Interface edits in an antibody Fv designed against a NIPSNAP domain-containing protein

The target was a NIPSNAP domain-containing protein, or possibly one domain of it, with this sequence: MRPPHRLSRGILVDAISQLRMYTIQEGKMAEWLDGWTRGVLPLRRKFGFRIDGAWIVPDGNRFIWILSYDGPDGFEARDAAYYDSPDRKSMTPDPGPLIEKSENWFVTAAIKNPRVE

The site combined loops with neighboring helices and strands. The starting Fv had these heavy and light variable domains: VH: QVQLQQSGPRLVRPSQTLSLTCAISGDSVSNTRSTWSWIRQSPSRGLEWLGRTFYNRKWINDYAVSVKSRITVNPDTSRNQFTLQLNSVTPEDTALYYCARRYSVQVGGTYEKEYYWGQGTLVTVSS VL: QSALTQPASVSGSPGQSITISCTGTSSNIGLGNYVNWYQQHPDKAPKVLLYENSKRPSGVSSRFSGSKSGNTASLTISGLQAEDQADYHCSSWTINSTLVFGGGTKLTVL

This is the structural model for those sequences.
Amino acid sequence: MRPPHRLSRGILVDAISQLRMYTIQEGKMAEWLDGWTRGVLPLRRKFGFRIDGAWIVPDGNRFIWILSYDGPDGFEARDAAYYDSPDRKSMTPDPGPLIEKSENWFVTAAIKNPRVE
Amino acid sequence: QVQLQQSGPRLVRPSQTLSLTCAISGDSVSNTRSTWSWIRQSPSRGLEWLGRTFYNRKWINDYAVSVKSRITVNPDTSRNQFTLQLNSVTPEDTALYYCARRYSVQVGGTYEKEYYWGQGTLVTVSS
Amino acid sequence: QSALTQPASVSGSPGQSITISCTGTSSNIGLGNYVNWYQQHPDKAPKVLLYENSKRPSGVSSRFSGSKSGNTASLTISGLQAEDQADYHCSSWTINSTLVFGGGTKLTVL
């Protein structure tokens, strides 16, 4: 799914959100969680991303998280800057090889007020 | 259609290096969807995983704690095979050695895995 | 002394269902670790029956099913047949990137 596109007028584009679902290499979940928590998470925040949540699927080797960005350069440009940064390239452990498969979707809110009674 | 053909010596003297080869047909050792392992089996200790190698952006090796100081698993892309080297063997290393493949494939939107084990090589370590 | 505990033997009659347990710790089964199950006939290599706790590879009968609760994984064989007489092993990836096996269970079909 593609991020929302700015129209020429009449519509404001809020934060762009992406759901990421990773299948982690067998036996690597603990190393992944440690590296994600200590490296990926703070660096994503430094780059202006908001982390909306992160979950482990209890019955599998899967990790799900949602990140959002509302800056003027756009989600895709900021994501590229993150991966091009020296801090990401030198990150230890390197998170890339720990991921067996990655599935991503741009998502939009299905409900406006999730805490409404 | 994947086949694993094992080769190597059946007798190794103590303190020497045990070297076994697993030749691959029907797949590439560098296929990012495949993981390559060595497992051994003995009457006293049953099945023991020794280690694995696989390519995902770079070559990754993981080894069992019990052999980590003595083991190397090497992929060889030019010959399409992977090898086991176990240094400083003792009679405790006598076992039936298997190489094995785990393959991950997306079929009709589902993520499935397939497994294949080689025929096994009995290695005796004695003087 | 295997890291995962299995009963040494189980038995059943043709047509019955039997269950083989595989018990470990939180670090090797309980924290979402993947358990595999293997069938091994005499003088043959092990064959994977189940992976990722309960998934069957292509060609494995639906008579084989798996479940996991807490620190225990279970293999259930329904409609027991004579050819099911074999050794059965479990394995699990630990949180330290190592694969560990159970001691094995001999299934006798009476």

Numbering runs sequentially along each chain, and binder residues are always marked heavy or light. Initially, both chains met target Gln25 to Lys28. The heavy chain also covered target Gly96 to Lys101, and the light chain reached target Gly60 and Asn61. All structures and outcomes were computed from predictions of the interface, and none was measured.

In round 1, heavy R57S in CDR-H2 was strongly disfavored by the calculation relative to the start. The arginine had rested against target Gly96, despite the nearby positive charge of target Arg88. With serine, the Fv could not be placed reliably, suggesting that the long side chain contributed more than any repulsion cost.

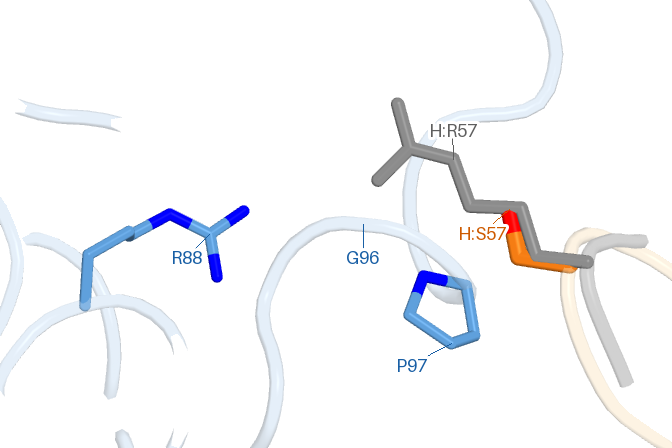
Heavy R57S is shown near target Arg88, Gly96 and Pro97, with the old side chain gray, the new one orange and target residues blue. These views use one predicted model apiece and draw its polar contacts as dashes; the text goes by what most predictions agree on, which may be fewer bonds.

Round 2 made light S97N in CDR-L3 of the starting design, and the calculation strongly disfavored it. The serine had hydrogen-bonded to the backbone of target Gly27 and lain against target Lys28. No dependable complex emerged with asparagine, whose larger amide may not have fitted so close to the target backbone.

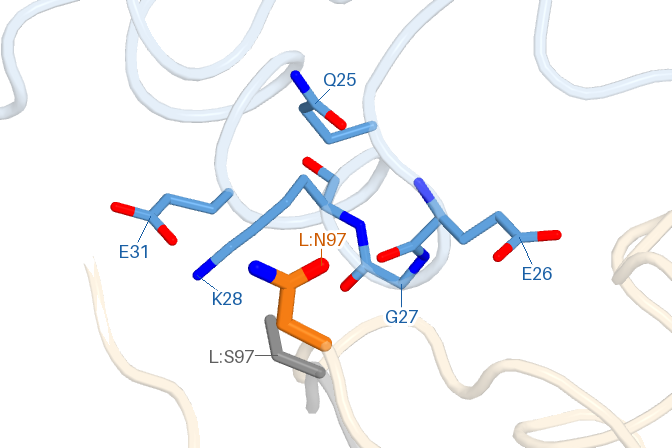
Light S97N is overlaid on the earlier pose beside target Gln25 to Lys28 and Glu31.

In round 3, light I95M in CDR-L3 was neither favored nor disfavored. Isoleucine had only grazed target Gly27 and Ala30, and methionine did likewise while also brushing target Met29. Neither hydrophobic side chain packed firmly, and the start remained the current lead.

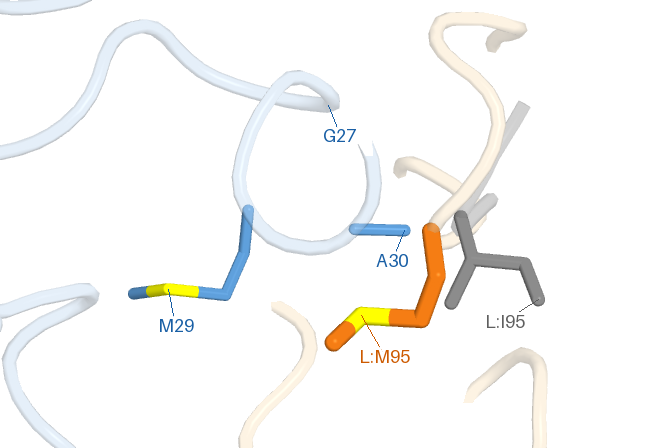
Light I95M is shown with target Gly27, Met29 and Ala30.

Round 4 introduced light G32Y in CDR-L1, which was strongly favored by the calculation. Glycine had scarcely reached target Pro58, whereas tyrosine covered target Met29, Ala30 and Leu33. Burying this hydrophobic helical patch probably drove the gain. Elsewhere, heavy Lys58 formed a salt bridge with target Asp94, heavy Tyr111 met target Thr23, and light Asn33 hydrogen-bonded to the backbone of target Pro58. Light Tyr34 lost its packing with target Gly60 and its bond to the backbone of target Asn61. This variant became the current lead.

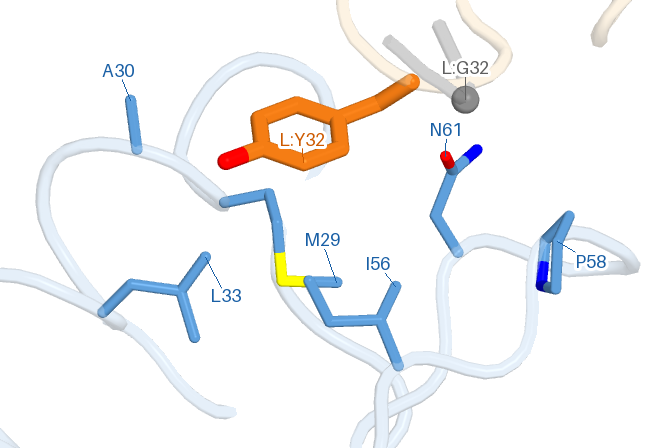
Light G32Y is shown among target Met29, Ala30, Leu33 and Pro58.

In round 5, light E52N in CDR-L2 was disfavored and was not kept. Glutamate had made marginal contact with target Gly60 and Asn61, and asparagine added only faint contact with target Glu26 and Asp59. Heavy Tyr111 gained a hydrogen bond to target Glu100, and heavy Lys113 a salt bridge with target Glu26, so the contacts did not explain the decline.

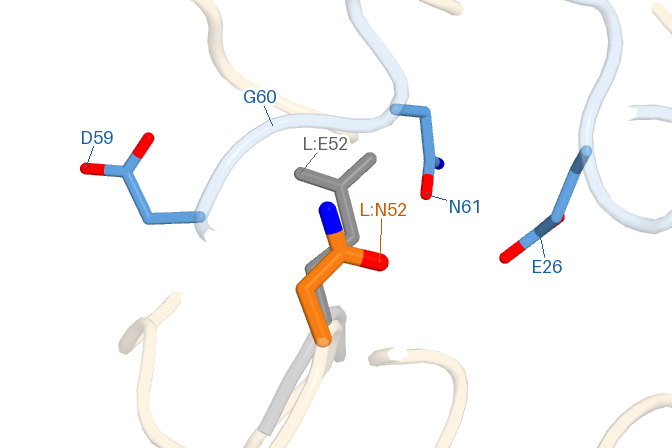
Light E52N is shown with target Glu26, Asp59, Gly60 and Asn61.

Round 6 tested heavy T110E in CDR-H3, to which the calculation was indifferent. Threonine had skimmed target Arg62, while glutamate sat near the like charge of target Asp59. Any repulsion was apparently minor at this loosely engaged position, and the current lead stood.

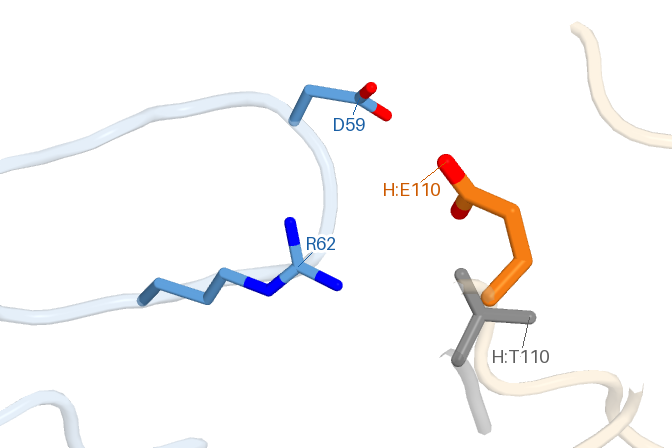
Heavy T110E is shown with target Asp59 and Arg62.

In round 7, heavy S104K in CDR-H3 was disfavored by the calculation. Serine had hydrogen-bonded to target Glu100, and lysine instead packed against it and formed a salt bridge. Other contacts appeared too, but heavy Tyr111 lost its packing with target Thr23, as did light Tyr32 with target Ala30 and Leu33. Accommodating the longer side chain may have shifted the interface enough to outweigh the charge pairing. Serine was retained.

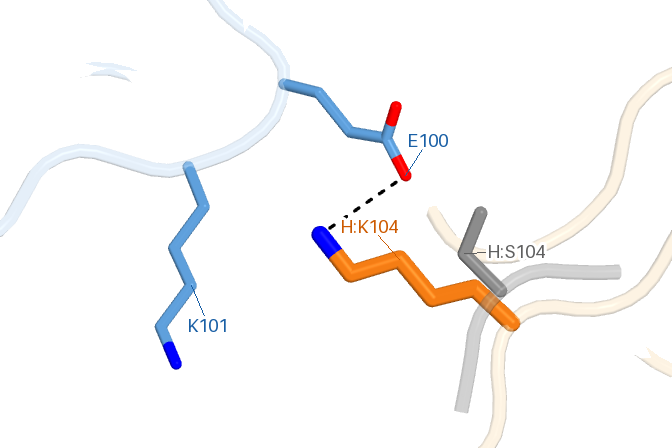
Heavy S104K is shown with target Glu100 and Lys101.

Round 8 combined heavy N56L, R57W and T110F, and the set was strongly disfavored. Heavy Asn56 had hydrogen-bonded to the backbone of target Pro97 and Ile99, which a leucine side chain cannot do. Heavy Arg57 had lain against target Gly96, and heavy Thr110 near target Arg62. The variant had no trustworthy binding geometry and was dropped, with the cost assignable to no single edit.

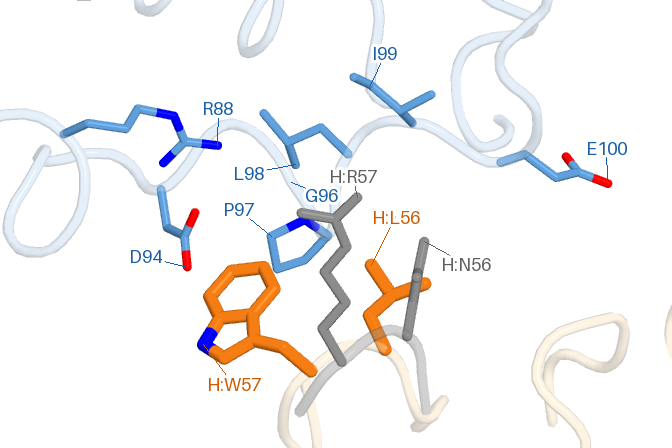
Heavy N56L and R57W are overlaid on the earlier pose near target Arg88, Asp94 and Gly96 to Glu100.

In round 9, heavy Q106E in CDR-H3 was favored by the calculation. In the current lead, glutamine had only brushed target Lys101, whereas glutamate formed a salt bridge with it. The benefit plausibly came from adding a complementary charge without adding bulk. The edit was carried forward.

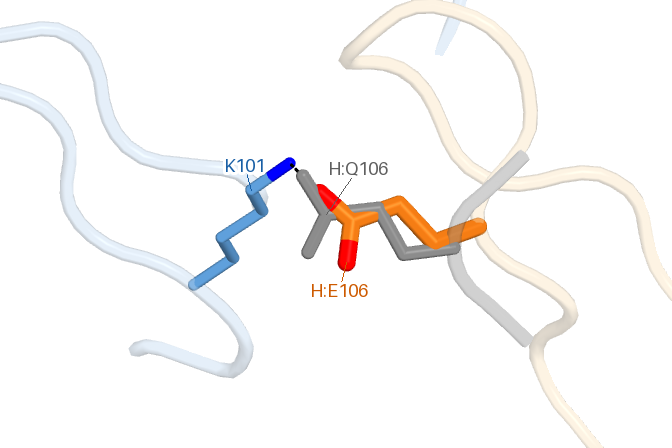
Heavy Q106E is shown with target Lys101.

Round 10 brought together heavy F54Y, heavy Y111L and light Y32L, and the calculation favored the combination. Heavy Tyr54 still rested on target Gln25, and heavy Leu111 preserved the packing with target Thr23, Glu100 and Lys101. Light Leu32 covered target Ala30 and Leu33 but no longer Met29. New hydrogen bonds joined heavy Arg33 to the backbone of target Glu100 and heavy Tyr115 to target Glu26, and heavy Glu106 settled against target Lys101. Light Asn33 lost its bond to target Pro58, and light Tyr34 its hold on target Gly27. No edit could be credited alone, and all three entered the current lead.

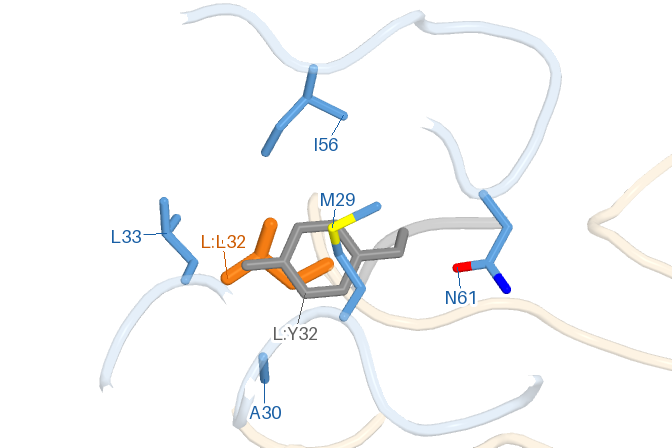
Light Y32L is shown among target Met29, Ala30, Leu33, Ile56 and Asn61.

In round 11, heavy N56I in CDR-H2 was neutral in the calculation and was not adopted. Isoleucine gave up the hydrogen bonds to the backbone of target Pro97 and Ile99 but packed against target Pro97 and Glu100. Heavy Tyr54 meanwhile bonded to the backbone of target Pro97 and met target Lys28, which may have compensated.

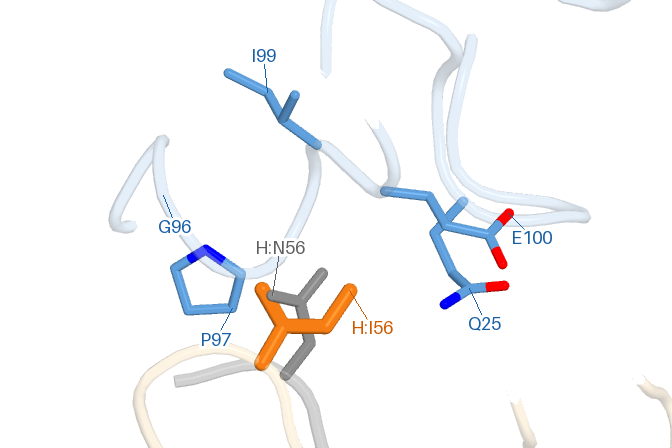
Heavy N56I is shown with target Gln25, Gly96, Pro97, Ile99 and Glu100.

Round 12 made heavy R102K in CDR-H3, and the calculation showed no clear preference. Arginine had hydrogen-bonded to target Gln25 and formed salt bridges with target Glu26 and Glu100. Lysine kept the packing against target Glu26 and the bridge to target Glu100, which apparently sufficed. The current lead retained arginine.

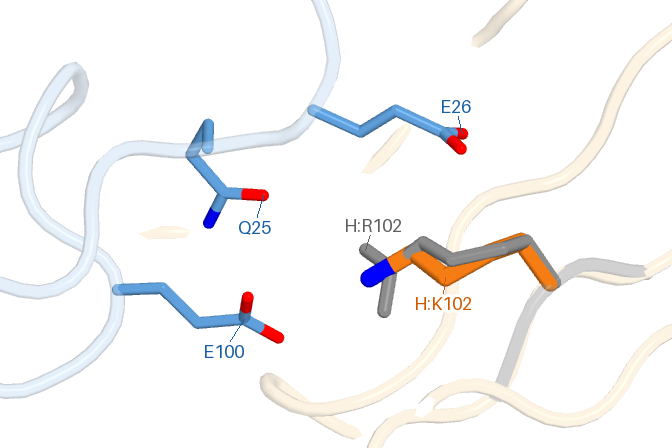
Heavy R102K is shown with target Gln25, Glu26 and Glu100.

In round 13, heavy R102H, S104K and K113D were together strongly disfavored. Heavy His102 hydrogen-bonded to target Glu26 but lacked the arginine's salt bridges. Heavy Lys104 pressed against target Thr23 and Glu100 without the serine's hydrogen bond, and heavy Asp113 made no lasting contact where lysine had grazed target Glu100. Other contacts with target Glu100 and Lys101 also disappeared. Reduced positive charge beside an acidic surface was a plausible cause, though the edits were not separated. None was kept.

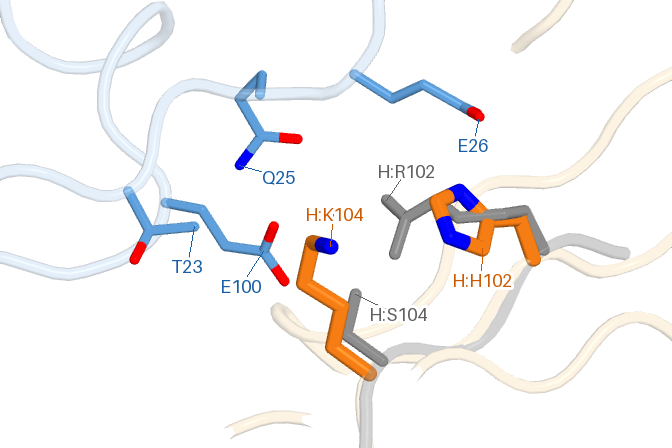
Heavy R102H and S104K are shown with target Thr23, Gln25, Glu26 and Glu100.

Round 14 combined heavy S34D, E106N and L111Y, which the calculation strongly disfavored. Heavy Asp34 in CDR-H1 just reached target Lys28, where serine had made no consistent contact. Heavy Asn106 lost the salt bridge and packing with target Lys101, and heavy Tyr111 covered target Glu100 but not Thr23 or Lys101. Heavy Arg33 and Gly109 lost their hydrogen bonds to target Glu100 and Lys101, respectively. The missing charge pair probably contributed, consistent with round 9, but its share was not isolated.

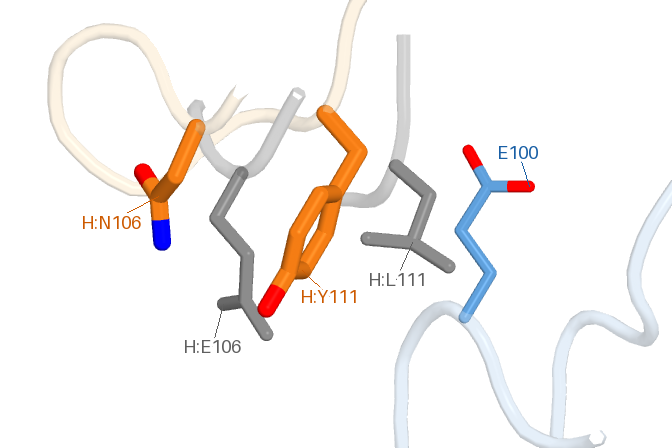
Heavy L111Y and E106N are shown near target Glu100, with the earlier binder overlaid on the new pose.

The best design overall was that of round 10, strongly favored over the start by the calculation and predicted with a confident interface. It carried heavy F54Y, Q106E and Y111L, together with light G32L, reached by way of tyrosine.

Its sequence was: VH: QVQLQQSGPRLVRPSQTLSLTCAISGDSVSNTRSTWSWIRQSPSRGLEWLGRTYYNRKWINDYAVSVKSRITVNPDTSRNQFTLQLNSVTPEDTALYYCARRYSVEVGGTLEKEYYWGQGTLVTVSS VL: QSALTQPASVSGSPGQSITISCTGTSSNIGLLNYVNWYQQHPDKAPKVLLYENSKRPSGVSSRFSGSKSGNTASLTISGLQAEDQADYHCSSWTINSTLVFGGGTKLTVL

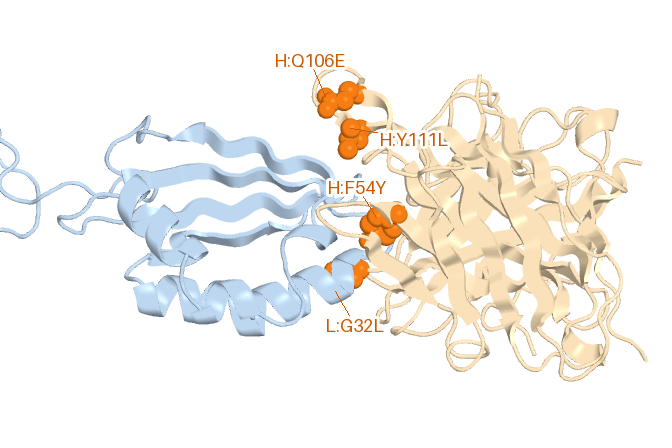
The whole final complex is shown with the target pale blue, the binder pale orange and side chains differing from the start as orange spheres.

Overall, the predictions favored a substantial hydrophobic side chain, tyrosine or leucine, at light position 32 against target Ala30 and Leu33. In CDR-H3, they favored glutamate at heavy 106 for target Lys101, arginine or lysine at heavy 102 beside target Glu26 and Glu100, and a small hydrogen-bonding serine at heavy 104. Leucine at heavy 111 and tyrosine at heavy 54 supplied packing, though they were favored only within a combination, and heavy 56 accepted asparagine or isoleucine against target Pro97. The predictions argued against shortening heavy Arg57 to serine, placing asparagine at light 52 or 97, or putting lysine at heavy 104 even when it gained a salt bridge. They also disfavored the combinations that removed the CDR-H3 charge pairs or put bulky hydrophobic residues at heavy 56, 57 and 110 together.